# Substitutions in a minibinder against an Anaeromyxobacter ester cyclase

The target was an ester cyclase from Anaeromyxobacter.

Target sequence: MAVDIKQSHRRLFEEAWTKGNFGVFDEICDRGYRGHDPMTGDTDLEQTRETCRMYRSAFPDVKPTFLGSYADGDTVVTHWRMTGTHRGALMGIEPTGTRCTVEGISLAKFKGGKIVEEWTQWDGLGLLRQLGVAPTAQPGAGARPPETRPHA

Starting binder sequence: SGYVFNRGMGYVFLYQLPKHRDNPEKREKKIRKFLKLLRKYAKKPEDLDILDSYVEEAYREGLLPEEYVREYEELKRELAR

In silico complex, binder last:
């Protein structure tokens, strides 16, 4: 039976992020799911669920807004915006009360109606800047997050 | 299980050390909290690879004493066992 994979991907965001229904990961994602994210690197399904739980704990009112949804074959791309208020500890940062907004793009590959692999790009350092923990300026570092830099 | 390692650790703890350049006690407190979180949540030495450049930079800038660099490297060895 055909699955509307654009709707399925959006449902994952709504159930997990808006509603805190983390069981949805088991419904929509394959047990062998792999995720790729600039802030966490490569994760399995349980690590991805726990990442969502972490952000919801810090931003209990987190809410996705869908800016675009595109499909080609078994691939979905969702362009999203997340808003939330920083009310819980995040990576050792005590709550700031700041209303934060970030945008991102998630590309999900489906197989058998379930997500088997997902790539997300979003401005995680921008979130940290909004929270007042911006990186110290460095010569040549620019605005990009440091990945690895050669040093003597 | 719970905590997933996050590249924000480098920015929160190591890239923020210059704010406390003239307060060694506050820098030490942040460094110890950073290392405590690594010991609690890192599962394999590769989990720390993303942080290596941040540790090197903080050491080079005089913000991270050598004993803590050694503690970081010891943790990597412990995780490899």
């Amino acid at each position: 039976m055909a699955v509307d994979i654009k709707q399925s991907h959006r449902r994952l965001f709504e159930e997990a992020w808006t509603k805190g229904n983390f069981g949805v990961f088991d419904e929509i994602c394959d047990r062998g799911y792999r995720g790729h994210d600039p802030m966490t690197g490569d994760t399995d399904l349980e690590q991805t669920r726990e990442t969502c739980r972490m952000y919801r704990s810090a931003f209990p009112d987190v809410k996705p807004t869908f800016l675009g949804s595109y499909a080609d074959g078994d691939t979905v791309v969702t362009h999203w915006r997340m808003t939330g208020t920083h009310r819980g500890a995040l990576m050792g940062i005590e709550p700031t009360g700041t209303r934060c907004t970030v945008e991102g793009i998630s590309l999900a590959k489906f197989k058998g109606g379930k997500i088997v692999e997902e790539w997300t790009q979003w401005d995680g350092l921008g979130l940290l800047r909004q929270l007042g923990v911006a990186p110290t300026a460095q010569p040549g570092a620019g605005a990009r997050p440091p990945e690895t830099r050669p040093h003597a | 299980s719970g905590y997933v390692f996050n590249r924000g650790m480098g920015y929160v703890f190591l890239y923020q050390l210059p704010k406390h350049r003239d307060n060694p006690e506050k820098r030490e407190k942040k460094i110890r909290k950073f290392l405590k979180l690594l010991r609690k949540y890192a599962k394999k030495p590769e989990d720390l690879d993303i942080l290596d450049s941040y540790v090197e930079e903080a050491y080079r800038e005089g913000l991270l004493p050598e004993e803590y660099v050694r503690e970081y490297e010891e943790l990597k060895r412990e995780l490899a066992r």

All structures and binding changes described here were predicted by computation, and none was checked by measurement.

## The binder's N-terminal loop and the surface around target Met91 and Gly92

In round 1 the binder took on Asn6Arg, and the predicted result was a loss of binding. Asn6, in the loop leading into the binder's first helix, had rested against target Met39 and Met91, whereas the arginine variant could not be placed reliably on the target. A long, charged side chain was probably a poor match for those methionines. The starting sequence remained the working design.

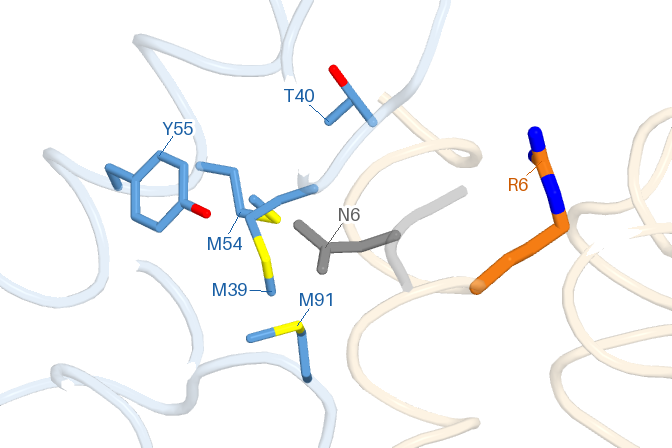
Asn6Arg laid onto the earlier design's pose near target Met39, Thr40 and Met91, with the old side chain gray, the new one orange and target residues blue. Throughout, dashed lines are the polar contacts of just the one model drawn; the text follows the consensus of the predictions, so the two can differ.

With Lys33Met in round 2, the modelled association seemed to deteriorate. Lys33, in the binder's second helix, had only grazed target Gly92, yet the methionine variant had no convincing binding position. So slight a contact did not explain the loss, and lysine stayed.

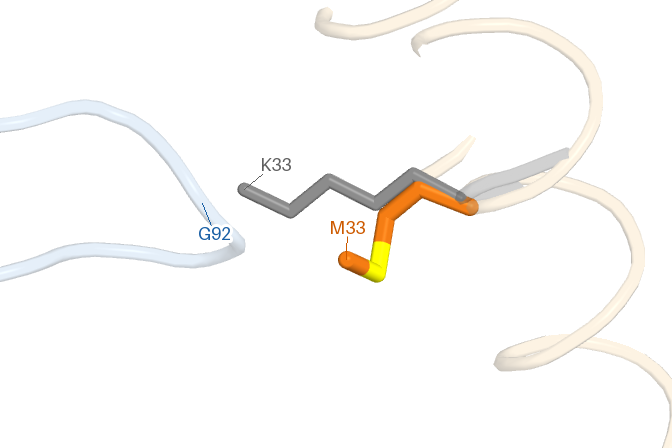
Lys33Met on the binder, with target Gly92.

Round 3 brought Gln16Arg + Pro18Glu, a pair predicted to strengthen the interaction greatly. Both positions lay in the binder's first helix. Gln16 had merely brushed target Val133, but Arg16 hydrogen-bonded to the backbone of target Gly92, while neither residue at position 18 held a lasting contact. The binder shifted, and its Tyr15 left target Pro135. Arginine's reach to a loop backbone may have helped, as may removing a proline from a helix, but the two effects were not separated. Both substitutions entered the working design.

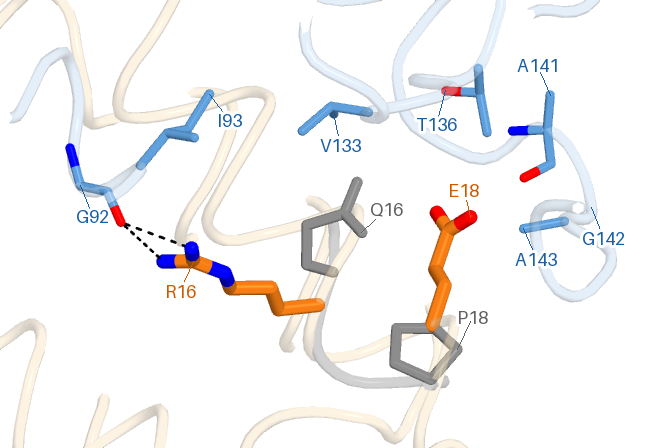
Gln16Arg + Pro18Glu, with target Gly92, Ile93, Val133 and Thr136.

## The start of the first helix and target Met39, Leu125 and Leu128

For Val4Glu + Tyr11Thr + Glu57Ala in round 4, the prediction was that binding would likely be poorer. In the binder, Glu4 kept valine's contact with target Gln47, Thr11 kept target Leu125 and Leu128 and added Pro135, and Ala57 in the third helix came just within reach of target Gln138 and Pro139. Binder Leu14 gained target Ala137, and binder Tyr15 and Glu18 gained Pro135, but binder Val12 lost target Leu128. Thinner cover over the leucines may have outweighed the gains, though no single substitution could be blamed. None was kept.

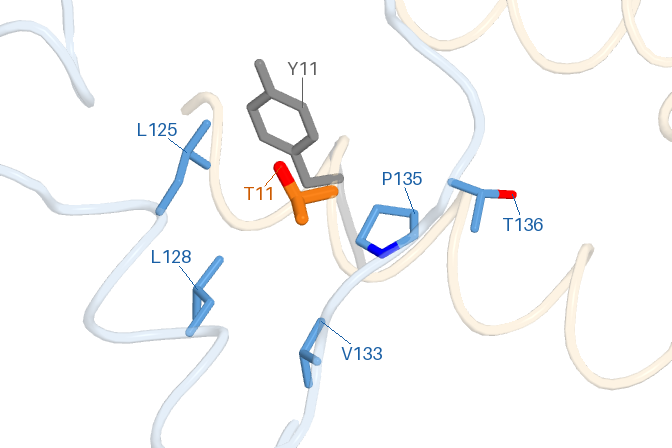
Tyr11Thr, with target Leu125, Leu128 and Pro135.

Against the working design, the Asn6Arg + Tyr11Arg + Val12Ala variant of round 5 was computed to be much the weaker binder. Binder Asn6 had lain against target Thr40 and Met91, Tyr11 against target Leu125 and Leu128, and Val12 against target Ile93, Leu128 and Val133. No dependable complex emerged afterwards. Bringing charges to this largely nonpolar surface while trimming the valine was a plausible cause, and Asn6Arg had already been unfavorable alone. The set was dropped.

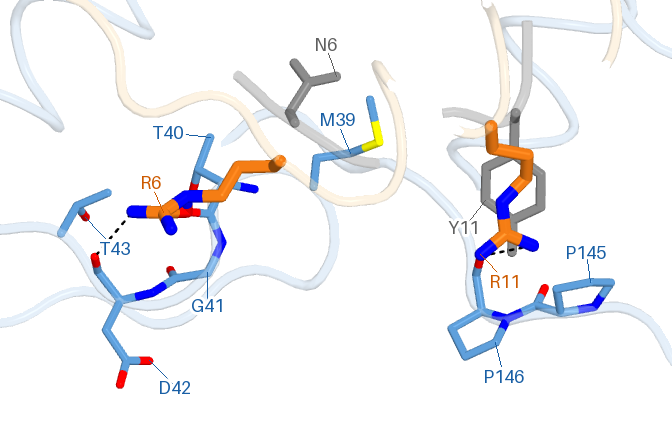
Asn6Arg and Tyr11Arg, with target Met39 through Thr43, Pro145 and Pro146.

After Gly8Phe in round 6, predicted binding deteriorated. Gly8, early in the binder's first helix, had made only glancing contact with target Met39, Met91 and Leu128. The phenyl ring pressed against these and reached target Tyr55, Trp122, Gly124 and Leu127. Binder Tyr11 also gained target Met39, but binder Val12 came off Leu128. The ring seemed to fill a hydrophobic pocket, perhaps at the cost of how closely the helix could sit, and glycine was retained.

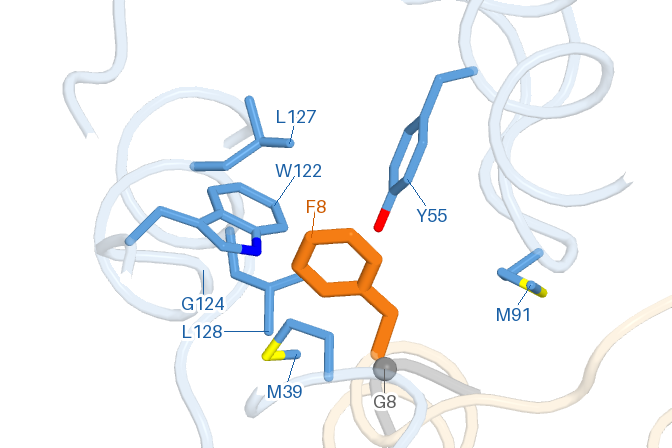
Gly8Phe among target Met39, Tyr55, Met91, Trp122, Gly124, Leu127 and Leu128.

When the binder took on Asn6Thr + Gly8Met + Glu18Gln in round 7, the computed result was essentially no change in binding. Binder Met8 reached the same pocket as phenylalanine, and Gln18 made new hydrogen bonds to target Thr136, including its backbone. Binder Thr6 kept target Met91 but lost Thr40, which binder Val4 picked up as the pose moved. A flexible methionine may have been easier to accommodate than a ring, or gains and losses may have cancelled. The working design stood.

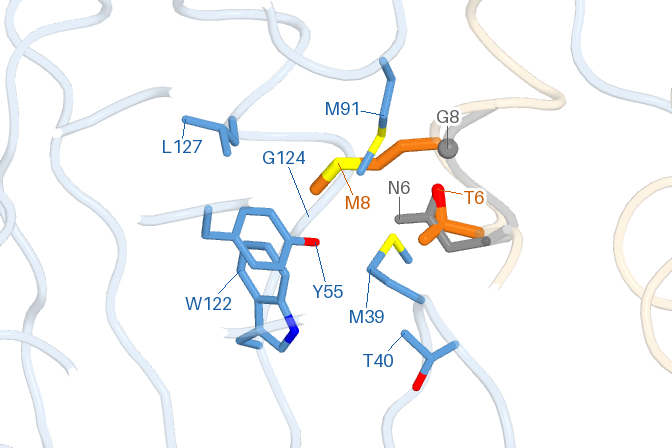
Gly8Met and Asn6Thr, with target Met39, Thr40, Tyr55, Met91 and Trp122.

## Along the first helix, between the target's Ile93 and Val133 loops

With Glu18Val in round 8, the predicted association seemed to hold. Neither side chain engaged the target consistently, although the binder shifted and its Asn6 lost target Met91. The glutamate's charge therefore seemed dispensable, which pointed to Arg16 or the removal of proline as the source of the gain in round 3. Glu18 was left in place.

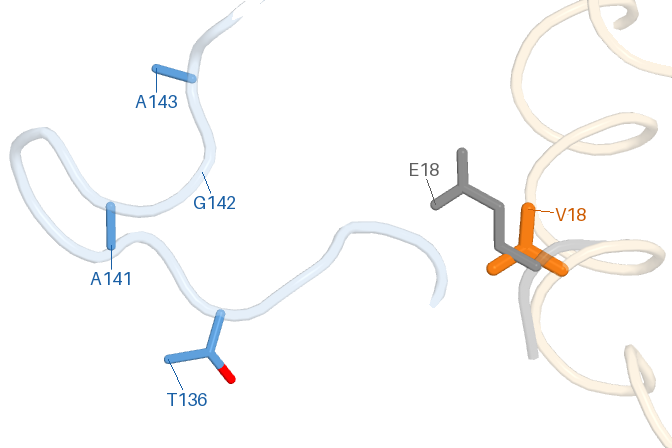
Glu18Val, with target Thr136, Ala141, Gly142 and Ala143.

The main point about Asn6Ser + Val12Ile + Glu57Lys, in round 9, was that it weakened the modelled interaction. Binder Ser6 kept target Thr40 but lost Met91, while Ile12 kept target Ile93 and Leu128 and traded Val133 for Met91. Binder position 57 had no persistent contact before or after, and Val4 gained target Thr40 in the altered pose. Small changes of shape at positions 6 and 12 may have disturbed the fit, though the charge reversal could not be excluded. Nothing was carried forward.

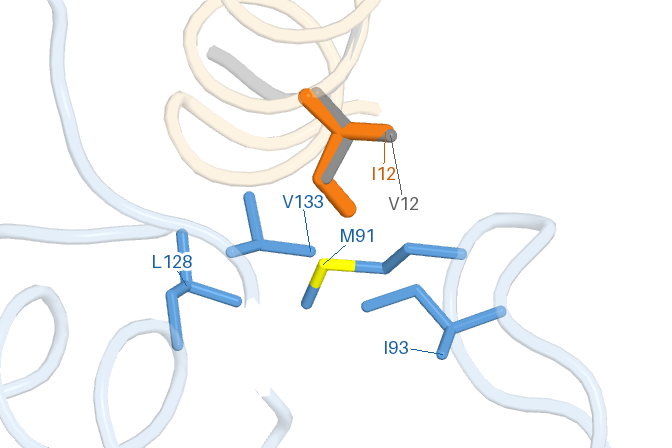
Val12Ile, with target Met91, Ile93, Leu128 and Val133.

Once Met9Ala + His20Tyr + Glu61Arg was made in round 10, binding was expected to be comparable. In the binder's first helix, Ala9 still met target Met91 and position 20 stayed uninvolved, while Arg61 in the third helix just skimmed target Thr136. The binder moved, and its Val4 lost target Gln47. The contact at position 9 apparently did not need methionine's full length. The working design was unchanged.

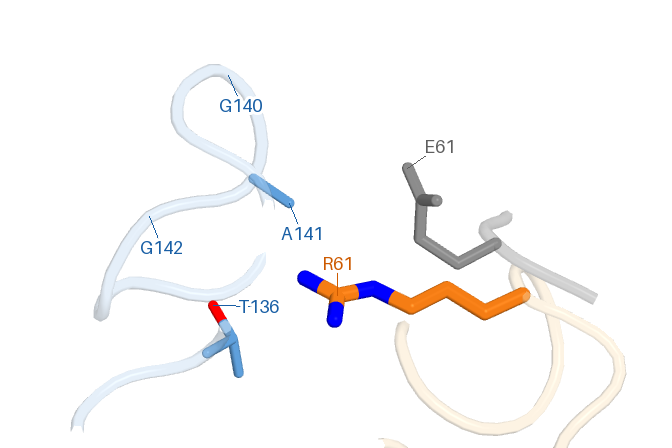
Glu61Arg, with target Thr136, Gly140, Ala141 and Gly142.

Compared with the working design, the Tyr15Val variant of round 11 was predicted to be about as good a binder. Tyr15, on the binder's first helix, had covered target Val133 and Ala134, and valine kept only Val133. A modest nonpolar contact with this loop seemed to suffice, but it offered no advantage and tyrosine stayed.

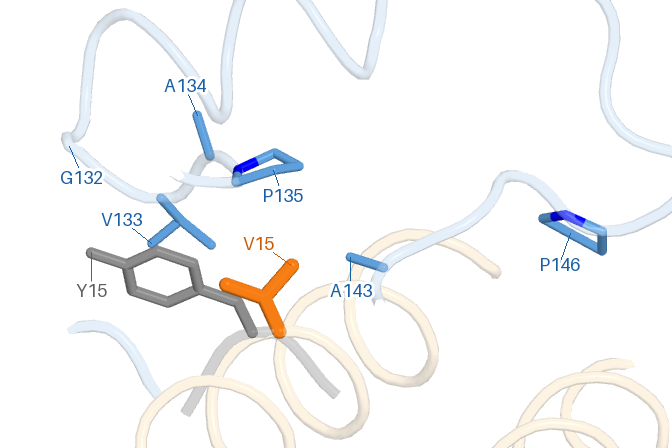
Tyr15Val, with target Gly132, Val133, Ala134 and Pro135.

After Val12Trp + Tyr15Trp + Ile50Lys in round 12, computed binding deteriorated sharply. Binder Val12 had fitted among target Ile93, Leu128 and Val133, Tyr15 had lain on target Val133 and Ala134, and Ile50 in the third helix had leaned on target Thr40. The variant found no trustworthy position and was discarded. Crowding by tryptophan at position 12 was a reasonable suspect, as was the new charge at position 50, but neither was tested alone.

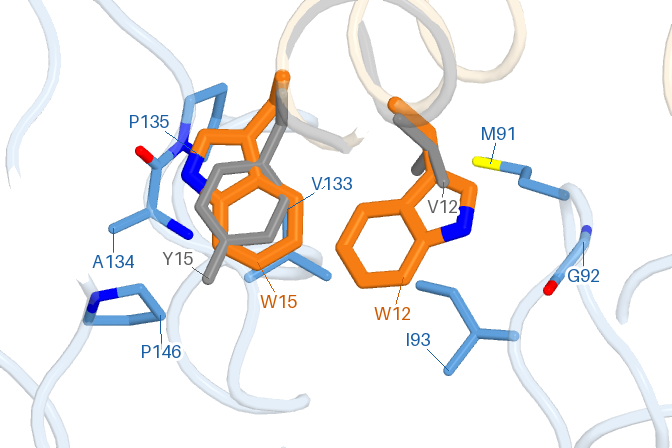
Val12Trp and Tyr15Trp laid onto the earlier design's pose, with target Met91, Ile93, Val133, Ala134 and Pro135.

Giving the binder Met9Leu + Glu18Pro + Pro45Ala in round 13 resulted in a large predicted loss of binding. Of the original binder residues, only Met9 had a steady partner, target Met91; Glu18 and the third helix's Pro45 had none. The variant's placement was too uncertain to read contacts from. Returning proline to the first helix may have distorted it, which would agree with round 3, although the other substitutions could have contributed. All were left behind.

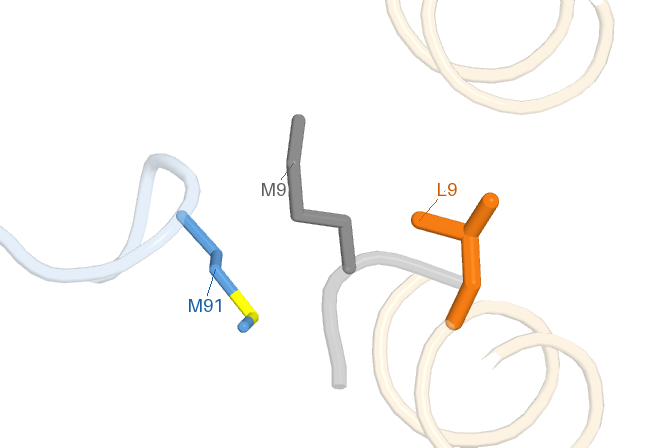
Met9Leu, with target Met91.

## The binder's N-terminal segment and target Pro38 to Thr40

With Ser1Gln + Phe5Met + Met9Ile in round 14, the modelled association seemed to improve. In the binder's loop, Gln1 gave up serine's faint contacts with target Glu46 and Glu50, and Met5 lightly touched target Thr40, where phenylalanine had had no regular partner. Binder Ile9 kept target Met91. The pose adjusted, and binder Val4 left target Gln47. These small changes did not account for the gain or single out a substitution. All three joined the working design.

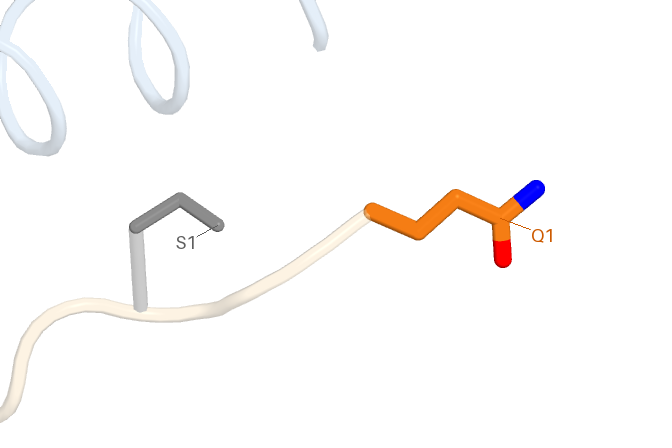
Ser1Gln, with the old binder laid onto the new pose and no target residue near enough to be drawn.

Round 15 introduced Gly8Trp, which was predicted to weaken the interaction severely. Where binder Gly8 had sat lightly over target Met39, Met91 and Leu128, tryptophan left no well-defined complex. With phenylalanine unfavorable and methionine tolerated in combination, the likeliest reading was that the pocket could accept a flexible chain but took rigid bulk poorly. Glycine stayed.

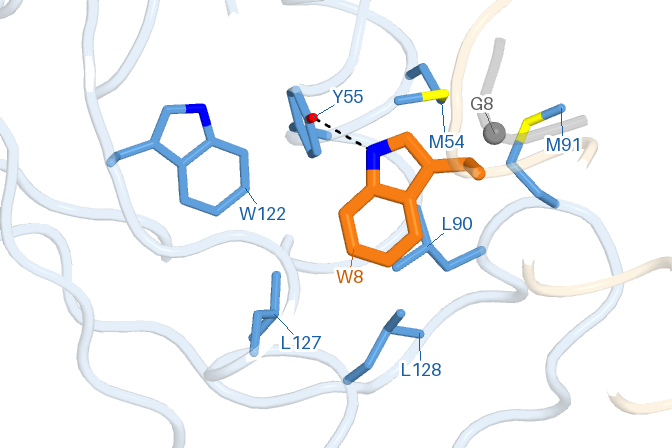
Gly8Trp, with target Met54, Tyr55, Met91, Trp122 and Leu128.

For Val4Met + Arg7Ser + Ile50Asn in round 16, binding was expected to be far poorer. Binder Arg7 had hydrogen-bonded to the backbone of target Pro38 and lain along Met39, with a further bond between its own backbone and that of Met39. Serine kept only that last bond. Binder Met4 touched target Gln47 and Glu50 in place of Glu50 and Thr51, and binder Asn50 exchanged isoleucine's contact with target Thr40 for a hydrogen bond to the Met39 backbone.

As the binder moved, its Asn6 also lost Thr40, while its Leu14 and Glu18 reached target Pro135 and Glu18 bonded to the backbone of target Thr136. Loosening the hold on target Pro38 to Thr40 probably cost more than these additions returned. The set was not kept.

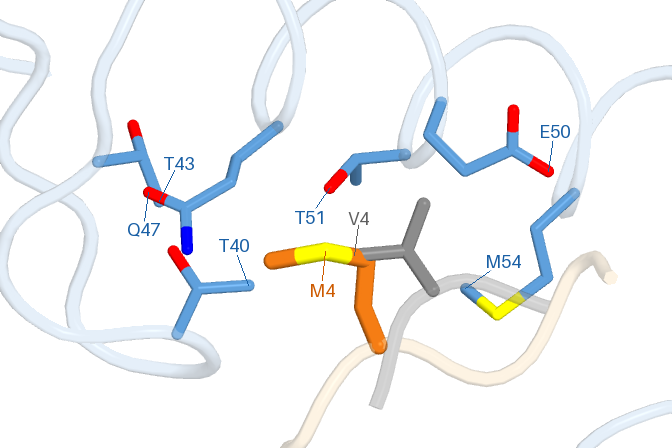
Val4Met, with target Thr40, Gln47, Glu50, Thr51 and Met54.

Next to the working design, the Asn6Ile variant of round 17 was modelled as by far the weaker binder. Binder Asn6 had contacted target Thr40 and Met91, but isoleucine settled against nothing on the target. In the rearranged complex, binder Met5 reached target Met54 and Met91, and binder Ile50 lost Thr40. Since arginine had also fared badly alone, this position seemed to prefer a small polar residue, perhaps to shape the turn into the helix. Asparagine was retained.

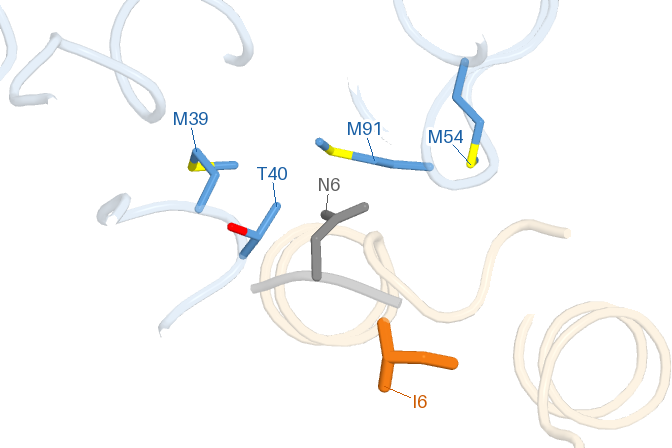
Asn6Ile, with target Met39, Thr40, Met54 and Met91.

## The first helix's aromatic residues and the target's C-terminal region

After Tyr11Leu + Tyr15Trp in round 18, predicted binding remained comparable. Binder Leu11 preserved tyrosine's contacts with target Leu125, Leu128 and Pro135. Binder Trp15 kept target Val133 and Ala134, added Pro135 and hydrogen-bonded to the Ala134 backbone. The extra contacts brought no net benefit, and the pair was not adopted. Tolerance of Trp15 here suggested that the trouble in round 12 had come mainly from position 12 or 50.

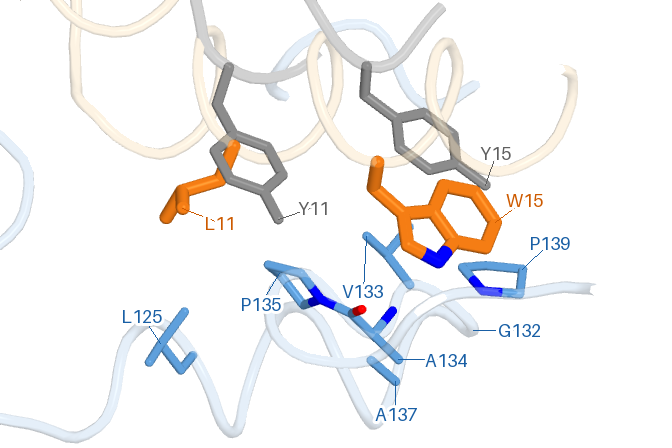
Tyr15Trp and Tyr11Leu, with target Leu125, Val133, Ala134 and Pro135.

When the binder took on Tyr11His in round 19, the predicted result was an improvement in binding. His11 stayed against target Leu125 and Leu128 and exchanged target Pro135 for Gln138. Its smaller, polar ring may have covered the leucines adequately while suiting the neighboring glutamine better. As the only substitution, it could be credited with the gain, and it entered the working design.

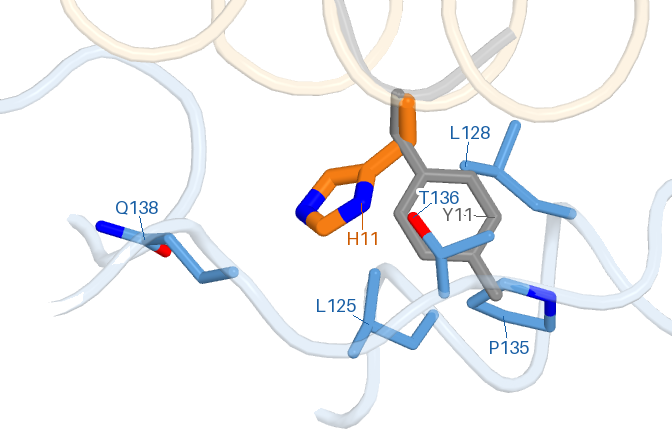
Tyr11His, with the old binder laid onto the new pose and target Leu125, Leu128, Pro135 and Gln138 drawn.

## The interface as a whole

The best design overall carried Ser1Gln + Phe5Met + Met9Ile + Tyr11His + Gln16Arg + Pro18Glu. It was predicted to bind far better than the starting design, and its interface was modelled with confidence.

Final binder sequence: QGYVMNRGIGHVFLYRLEKHRDNPEKREKKIRKFLKLLRKYAKKPEDLDILDSYVEEAYREGLLPEEYVREYEELKRELAR

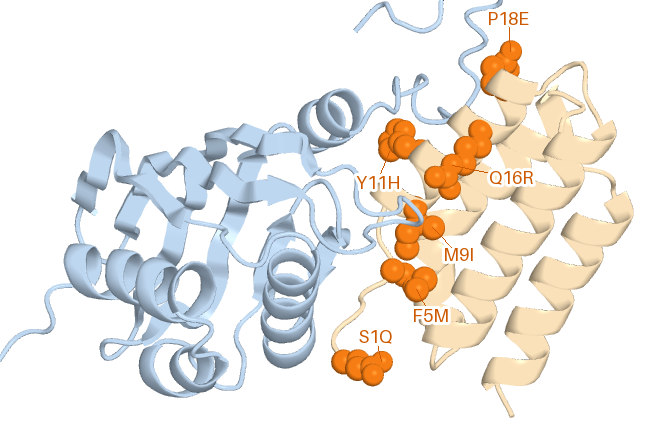
The whole final complex, with the target pale blue, the binder pale orange and the side chains that differ from the start as orange spheres.

The predictions favored an interface carried by the binder's N-terminal loop and first helix. In the loop, Gly2 and Val4 met target Glu50, and Tyr3 lay on target Met54 while bonding to the Met91 backbone. Binder position 6 was best left as asparagine against target Thr40 and Met91. Arginines at binder positions 7 and 16 supplied hydrogen bonds to the target's loop backbones at Pro38 and Gly92, though neither was tested alone. The binder's third helix added support, with Ile50 on target Thr40 and Ser53, Tyr54 and Glu57 around target Pro139.

Along the binder's first helix, the models favored compact side chains: glycine at 8, a nonpolar residue such as isoleucine at 9 against target Met91, histidine at 11 beside the target's leucines and Gln138, and valine at 12 against target Ile93 and Val133. Position 15 accepted hydrophobic residues of quite different sizes, and position 18 tolerated glutamate, valine or, in combination, glutamine.

The clearest things to avoid, by prediction, were arginine or isoleucine at binder position 6, aromatic bulk at 8 and, for reasons the contacts did not reveal, methionine at 33. Proline at 18, threonine or arginine at 11, and replacements of Val4, Arg7, Val12 or Ile50 were also suspect, although only from combined substitutions. Added contacts often brought no predicted gain, and the models favored keeping a close fit around target Met39, Thr40, Met91 and Leu128 over filling every available space.